# A helical minibinder for the chemotaxis protein CheW

The binder covered a surface of CheW from Candidatus Protochlamydia naegleriophila made of several β-strands and their adjoining loops, where hydrophobic side chains lay among charged ones and exposed backbone. It was 63 residues long and presented two helices to this surface. All structures and outcomes here came from a structural model and remain unverified predictions.

Target sequence: MIVAMSMLLFYVGENRYAVDNQCIVKIIPRVFLKKMPYAPPYLAGLLNWEGKPIPIVNFCHLIEQREACEAFHTRIILIKAPHDALYVGIMGEKVIDIANVKASQFSETGFYLSHFPYLSGFYNDQNGIIQKLDVAEFFKFLSVDFFPAIQSGDDGQP

Starting binder: MDEEELRMALAYLETAIEFLGNLYAKFEEEGGDVEEDEVKFSLRVARDNLEEFLKHWRRARAG

A model of the two together, with the target as the first chain:
């Protein structure tokens, strides 16, 4: 029996993205978020999740440079870093399905987007192209934005 | 009744309904050949959101 890799699909506009199911903590609706002054514009806000402040990334802004994700089915995907107790949320316009995809299919043909290092690999299904979110690279990217070497006065205070 | 807590509760309930509905649609489309991982995932998402619904609904009634 072929081992299937489970990925969650979500949409931003007409584009589809996949994230490893093993990294997913929860999927929740768009709830109240505390706004942060001076945060990067793609940060939708902070979610208070059981006493923990979790940053919520607006993928509409991050990827497509749109002002907001305002769809009724907007969902927040809470994900955990592979090797740390770090959490972020991804706000996408439509979070619908787990896709039954094999890891080899994502590495078969690639279109590298140098400005989005956290979008690695491509997979085609009947409905077109799916881009894979590399969770480790995504957390690395976010760490630069939250703790930029040049601009930081905003350390993650202990 | 706290209207904001109720609104949050209903958002969680709607999310659970969505994922159960997605699961049901897969069975209609694929018959019994839906992958077990897909079933477990949808049920987990629905369960988690139903638990949040109940929590927020209780808060709404208390406030």
């Amino acid at each position: 029996m072929i081992v299937a890799m489970s990925m969650l699909l979500f949409y931003v506009g007409e584009n589809r993205y996949a994230v490893d199911n093993q990294c997913i903590v929860k999927i929740i609706p768009r709830v109240f978020l505390k706004k942060m002054p001076y945060a990067p514009p793609y940060l939708a806000g902070l979610l208070n999740w059981e006493g923990k402040p979790i940053p919520i990334v607006n993928f509409c802004h991050l990827i497509e440079q749109r002002e907001a994700c305002e769809a009724f089915h907007t969902r927040i995907i809470l994900i955990k870093a592979p090797h740390d107790a770090l959490y972020v949320g991804i706000m996408g316009e439509k979070v619908i399905d787990i896709a039954n995809v094999k890891a080899s299919q994502f590495s078969e043909t690639g279109f590298y987007l140098s400005h989005f290092p956290y979008l690695s690999g491509f997979y085609n299904d009947q409905n077109g192209i799916i881009q894979k979110l590399d969770v480790a690279e995504f957390f690395k990217f976010l760490s630069v934005d939250f703790f930029p070497a040049i601009q930081s006065g905003d350390d993650g205070q202990p | 009744m706290d209207e904001e807590e109720l609104r949050m509760a209903l958002a969680y309930l709607e999310t659970a309904i969505e994922f159960l509905g997605n699961l049901y649609a897969k069975f209609e489309e694929e018959g019994g050949d839906v992958e077990e991982d897909e079933v477990k995932f949808s049920l987990r998402v629905a369960r988690d959101n139903l638990e949040e619904f109940l929590k927020h609904w209780r808060r709404a009634r208390a406030g």

Each mutant was built from, and compared with, the working design, meaning the best binder so far. Substitutions always refer to the binder.

## Around target Ile27 and Arg75

The mutant A11G/F41L/N49D/E52D was far less likely to bind, by the model. In helix 2, binder Phe41 had rested on target Leu8, Asn21, Ile24, Ile27 and Ile98, a patch that leucine only grazed. Asp49 lost the hydrogen bond that asparagine had donated to the target's Ile27 backbone. Although Gly11 bonded to target Arg75 and Asp52 paired with target Lys26, the binder shifted and helix 1 lost packing. The starting design was kept.

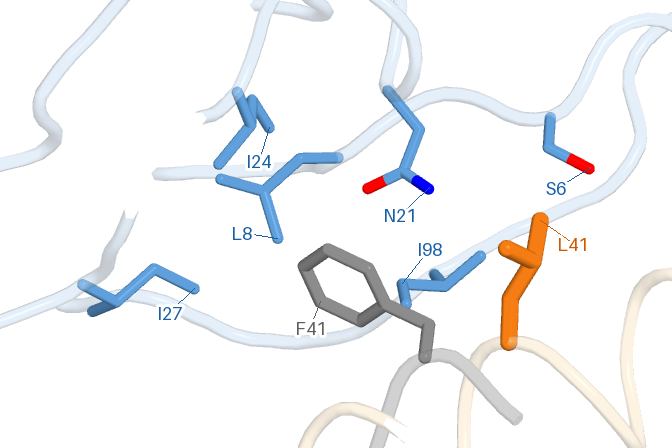
F41L near target Leu8, Ile27 and Ile98, with the old side chain gray, the new one orange and target residues blue. Each close-up shows one of several predicted models, with close polar atoms joined by dashes; some don't hold up in repeat predictions, and the text doesn't count them.

E14S/E18N/F19Q/D48S sharply reduced the predicted chance of binding, and no reliable complex emerged. Binder Glu14 and Glu18 had formed salt bridges with target Arg75, and binder Asp48 with target Lys26, while binder Phe19 had covered target Ile27 and Val95. Neutral polar replacements probably sacrificed both charge pairing and hydrophobic burial.

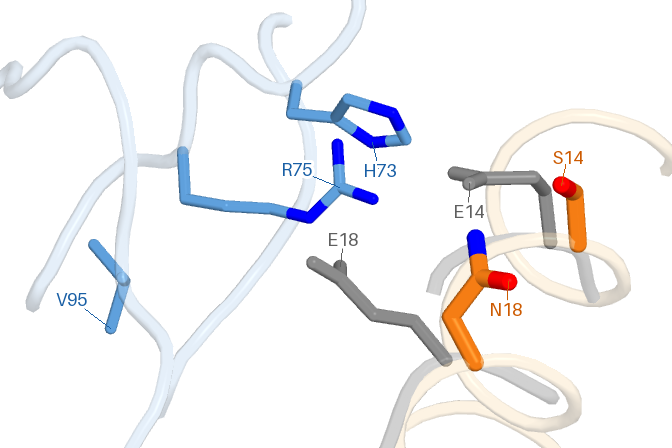
E18N and E14S, laid onto the earlier design's pose, near target His73, Arg75 and Val95.

With E18D/N49F, binding again became much less likely in the model, which could not place the binder. Aspartate kept the charge of Glu18 but may have been too short to reach target Arg75. Phenylalanine could not reproduce Asn49's hydrogen bond to the target backbone.

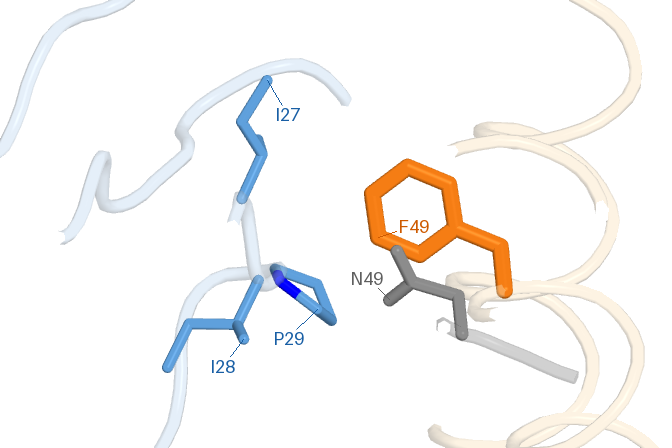
N49F beside target Ile27, Ile28 and Pro29.

Y12V/E38D/R44P/D48G was also predicted to be far less likely to bind and had no dependable pose. It removed the binder ring lying on target Ile28, Pro29 and Val31, along with the acid facing target Lys26. Proline and glycine may also have destabilized helix 2.

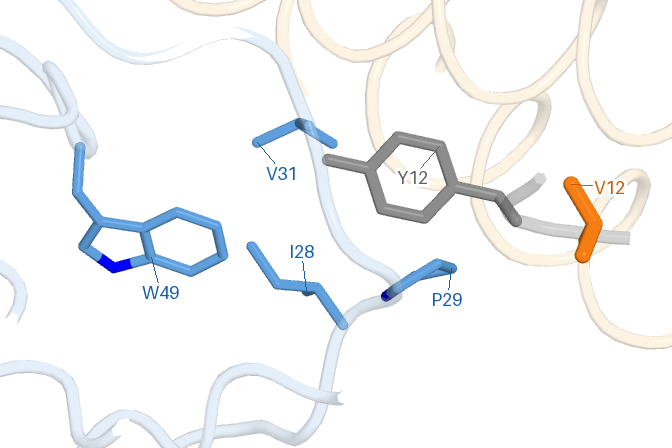
Y12V near target Ile28, Pro29, Val31 and Trp49.

## The edge around target Asp97 and Ile98

T15V/I17A/E38N/S42Y was more likely to bind, by the model, and became the working design. Binder Ser42 had made no lasting contact, whereas tyrosine reached across to pack on target Ile98 and hydrogen-bond to Asp97. Binder Asn38 still touched Ile98 and added bonds to target Ser6 and Asn100. Val15 retained threonine's packing against target Pro29 and Arg75, and Ala17 stayed out of the interface. The new helix 2 contacts plausibly explained the gain, though no substitution was tested alone.

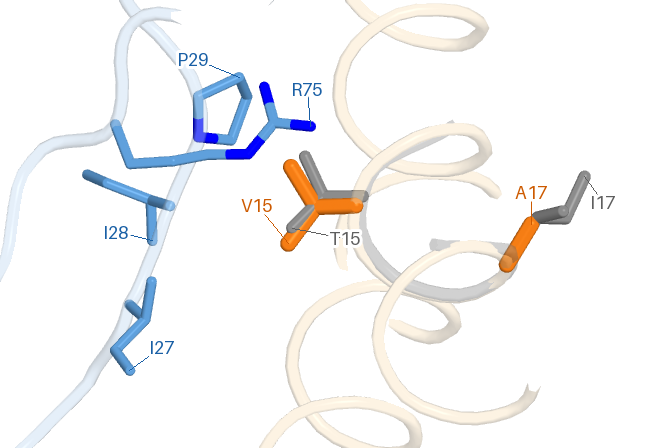
T15V and I17A, shown with target Ile27, Ile28, Pro29 and Arg75.

Predicted binding became less likely with A11Y/N38L. Binder Tyr11 merely touched the same target Pro29 as alanine had. Leu38 preserved packing on target Ile98 but could not bond to Ser6 or Asn100, suggesting that this polar rim suited an amide better.

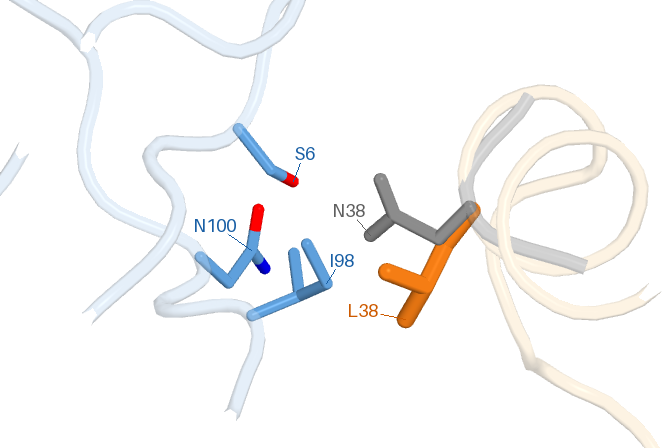
N38L among target Ser6, Ile98 and Asn100.

K26E/Y42N/R44L/N49D left the binder much less likely to bind in the model, with no trustworthy placement. Binder Lys26 had paired with target Asp97, so glutamate probably brought like charges together. The mutant also removed the Tyr42 ring and the side chains through which binder Arg44 and Asn49 had bonded to the backbone of target Ile24, Val25 and Ile27.

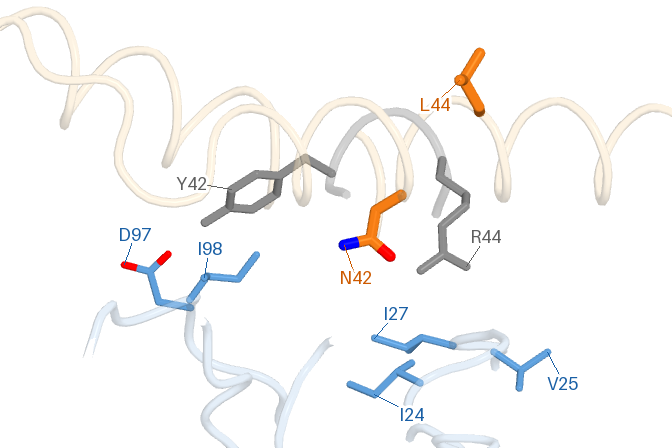
Y42N and R44L, laid onto the earlier design's pose, near target Ile24, Val25, Asp97 and Ile98.

For E14A/E35F/F41Y/Y42F, the computed likelihood of binding fell steeply. Binder Phe35 packed on target Asn100, and Tyr41 gained a bond to target Asn21 while losing Ile24. Without a hydroxyl, Phe42 no longer bonded to target Asp97, and binder Arg44 lost its backbone bonds too. Those losses may have outweighed the additions. Position 14 had little contact before or after.

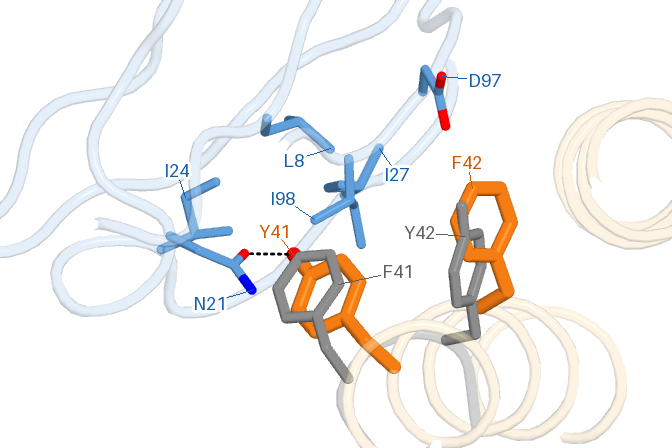
F41Y and Y42F with target Asn21, Ile24, Asp97 and Ile98.

## The loop from target Pro29 and its neighbors

M8Q/Y12F/N22K/E28V raised the predicted likelihood of binding and was adopted as the working design. In helix 1, Gln8 kept methionine's contact with target Val31 and added a hydrogen bond to the Arg30 backbone. Phe12 covered target Ile28, Pro29 and Val31 as tyrosine had, so the hydroxyl appeared dispensable. The longer Lys22 bonded to the backbone of target Val95 and Ile96, which Asn22 had by then only brushed. Val28 made no steady contact. Reaching exposed backbone seemed the likeliest source of the improvement.

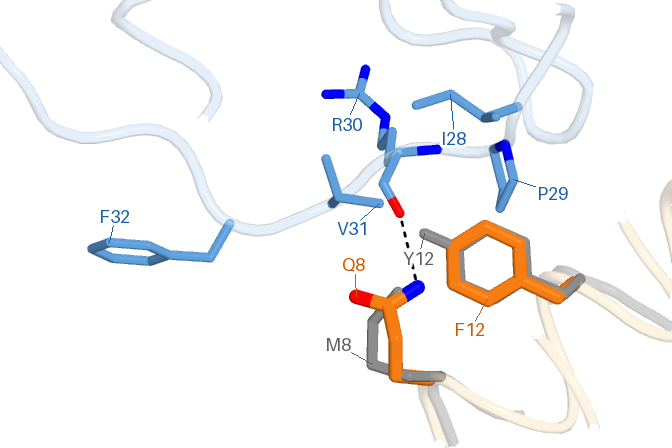
Y12F and M8Q along target Ile28, Pro29, Arg30 and Val31.

The model judged V15T/E18V far less likely to bind. Binder Thr15 hydrogen-bonded to target Arg75, but Val18 gave up the salt bridge to that residue, and Gln8 lost its hold on the target loop. Because threonine had been tolerated in the starting design, the missing acid was the stronger suspect.

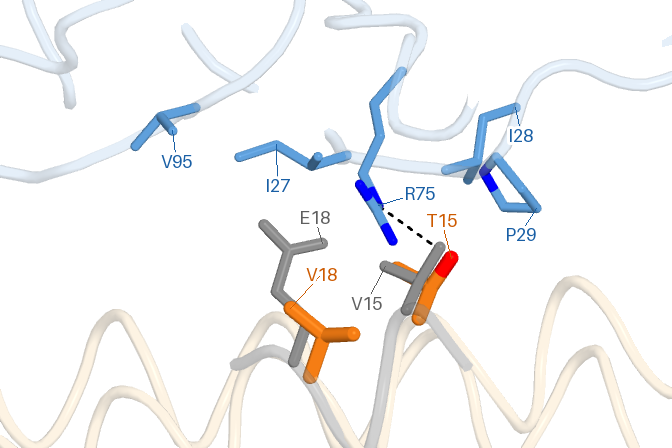
V15T and E18V near target Pro29, Arg75 and Val95.

F12V/E14H/F41E/D48Y brought a large drop in the modelled chance of binding. Binder Val12 reached only Pro29 of the target loop, and Glu41 put a charge on a largely hydrophobic patch, losing target Leu8, Ile24 and Ile27. His14 and Tyr48 found new contacts, but each surrendered a salt bridge. Poorer burial under both helices probably contributed.

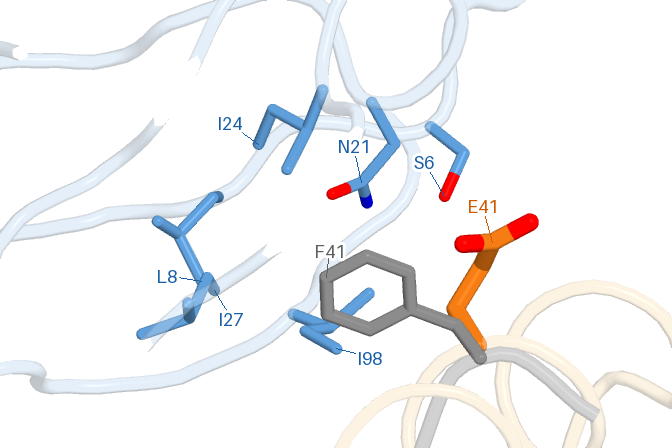
F41E facing target Leu8, Ile24, Ile27 and Ile98.

N38Y/D48E was less likely to bind, according to the model. Binder Glu48 maintained the salt bridge with target Lys26, whereas Tyr38 abandoned target Ser6 and Ile98 for Asp97. Binder Gln8 and Lys26 also lost backbone bonds, hinting that the bulky ring disturbed the fit.

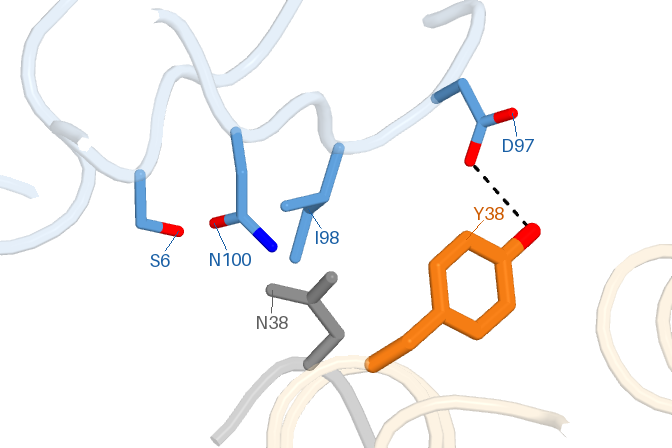
N38Y near target Ser6, Asp97, Ile98 and Asn100.

Q8Y/F12L/E18I/K26W made predicted binding much less likely. Binder Tyr8 packed on the target loop without bonding to Arg30, and Leu12 lost target Ile28 and Val31. Ile18 and Trp26 forfeited the salt bridges to target Arg75 and Asp97, and the binder moved. Extra hydrophobicity apparently could not replace these specific partnerships.

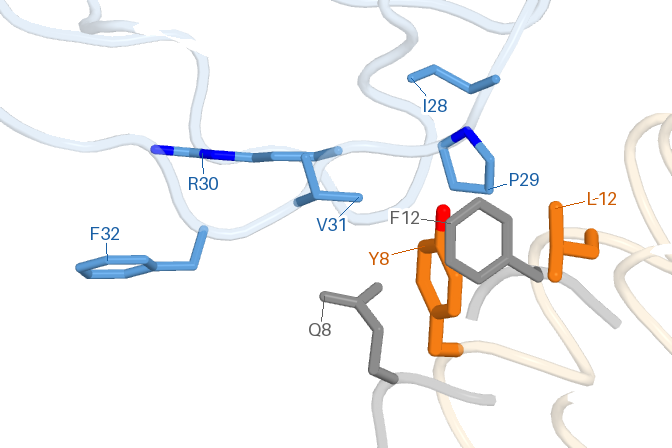
Q8Y and F12L beside target Ile28, Pro29, Arg30 and Val31.

## The patch between target Leu8, Ile27 and Ile98

By the model, F12Y/E14H/E18K/F41H was far less likely to bind, and its position on the target was unresolved. Tyrosine had served at binder position 12 before. More plausible causes were Lys18, which would repel target Arg75, and the polar His41 over the hydrophobic patch.

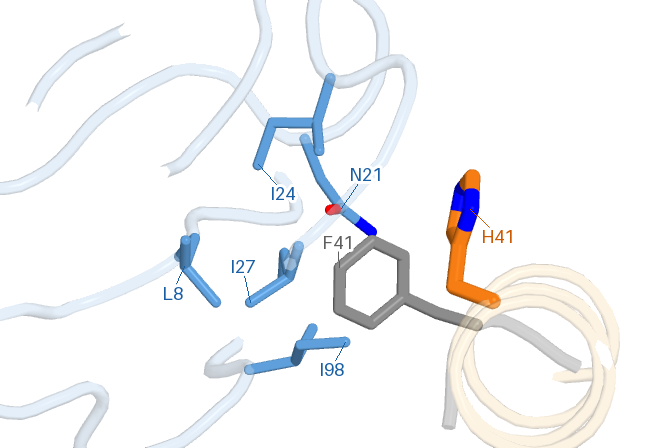
F41H near target Leu8, Ile24, Ile27 and Ile98.

The predicted prospect of binding dropped greatly with F19Y/F41M. Binder Tyr19 kept target Ile27 but lost Val95, while Met41 retained only target Ile27 and Ile98. Binder Lys26 and Tyr42 lost bonds to the Ile98 backbone as well. Even these conservative substitutions seemed to upset the fit, though their shares could not be separated.

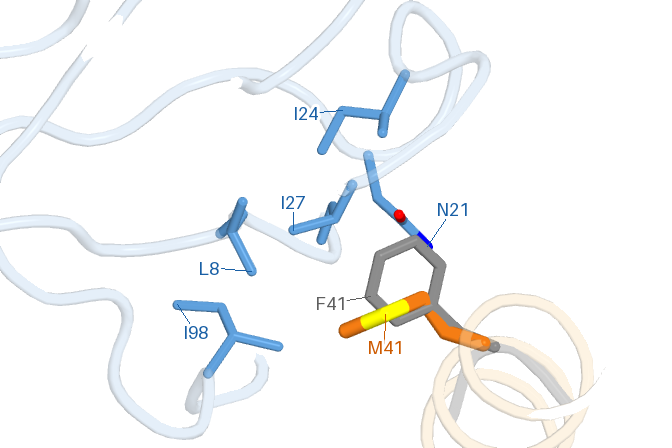
F41M over target Leu8, Asn21, Ile27 and Ile98.

A11F/E18Q/F19L/F41H yielded a binder much less likely to bind, by the model, and no credible complex. It placed a large ring where binder Ala11 had met target Pro29, neutralized the acid facing target Arg75, and replaced both phenylalanines on target Ile27. Any of these could have contributed.

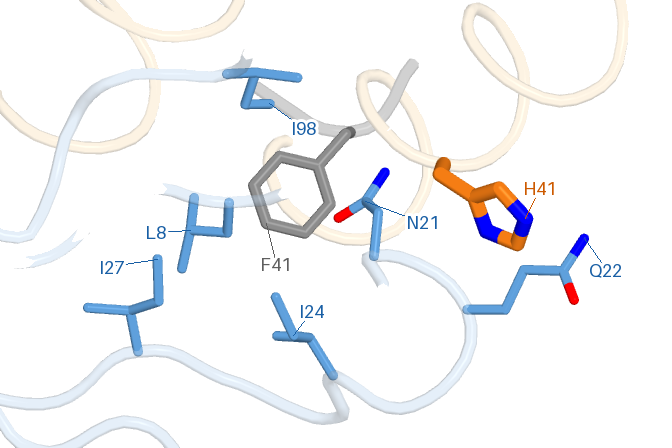
F41H with target Leu8, Asn21, Gln22 and Ile27.

E14W/F41L left the predicted likelihood of binding essentially unchanged and was not carried forward. Binder Trp14 exchanged the salt bridge with target Arg75 for packing on Phe72, and Leu41 touched only target Asn21 and Ile98. Tryptophan may have offset the lost packing, or leucine may have cost little. Either way, neither Glu14 nor Phe41 appeared indispensable.

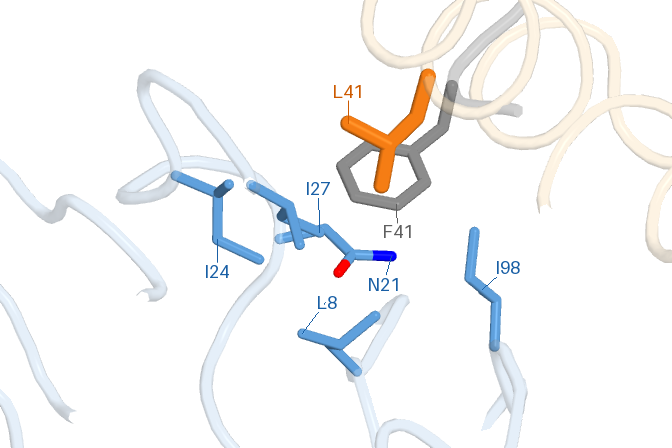
F41L near target Leu8, Asn21, Ile27 and Ile98.

## The strand from target Val95 to Asn100

In the model, A11V/E14I/K22Y/N38S was far less likely to bind. Binder Val11 still met target Pro29, but Ile14 had no stable partner. Tyr22 lost the bonds to the backbone of target Val95 and Ile96, and Ser38 lost the bond to target Ser6. New contacts elsewhere apparently did not compensate.

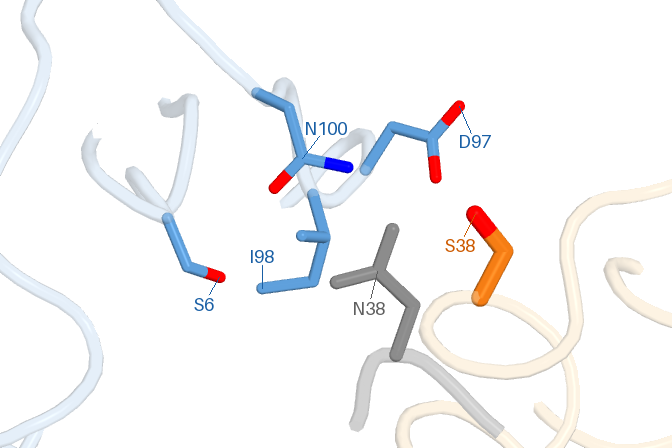
N38S near target Ser6, Asp97, Ile98 and Asn100.

K26R/F27L increased the predicted likelihood of binding and became the working design. Binder Arg26 kept lysine's hydrogen bond to the target's Ile98 backbone but lost the salt bridge with Asp97. Binder position 27 had no steady target contact in either form, and some packing disappeared elsewhere. The contacts did not explain this gain.

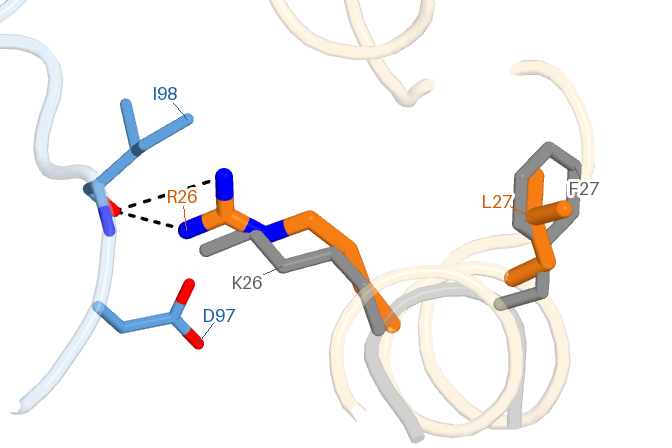
K26R and F27L, shown with target Asp97 and Ile98.

## The interface as a whole

The best design carried M8Q/Y12F/T15V/I17A/N22K/K26R/F27L/E28V/E38N/S42Y. Its interface was modelled with confidence, and it was predicted to be far more likely to bind than the starting design.

Final binder: MDEEELRQALAFLEVAAEFLGKLYARLVEEGGDVEEDNVKFYLRVARDNLEEFLKHWRRARAG

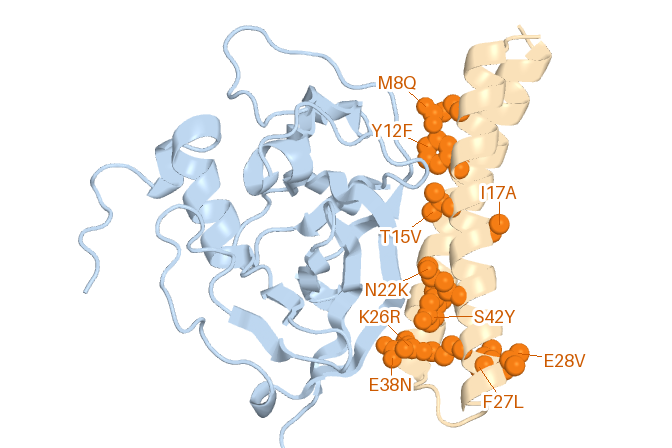
The final complex, with the target pale blue, the binder pale orange and side chains differing from the start as orange spheres.

Because substitutions always came in groups, preferences at single positions remained inferences. The predictions favored a hydrophobic center, with an aromatic ring at binder position 12 on the target's Pro29 loop, and Phe19 and Phe41 on target Ile27. Leucine at 41 was tolerated alongside Trp14. Small residues at binder positions 11 and 15 suited the space beside target Pro29.

Around this center, the predictions favored Glu18 facing target Arg75 and an acid at binder position 48 facing target Lys26. Every mutant that replaced Glu18 fared far worse, whereas Glu14 was more negotiable. Binder Gln8, Lys22, Arg26, Arg44 and Asn49 supplied hydrogen-bond donors for exposed target backbone, while Asn38 and Tyr42 matched the polar rim at target Ser6, Asp97 and Asn100. The changes to avoid, by the model, were aliphatic residues at binder position 12, charged or strongly polar ones at 19 and 41, bulk at 38, an acid at 26, and loss of the glutamate at 18.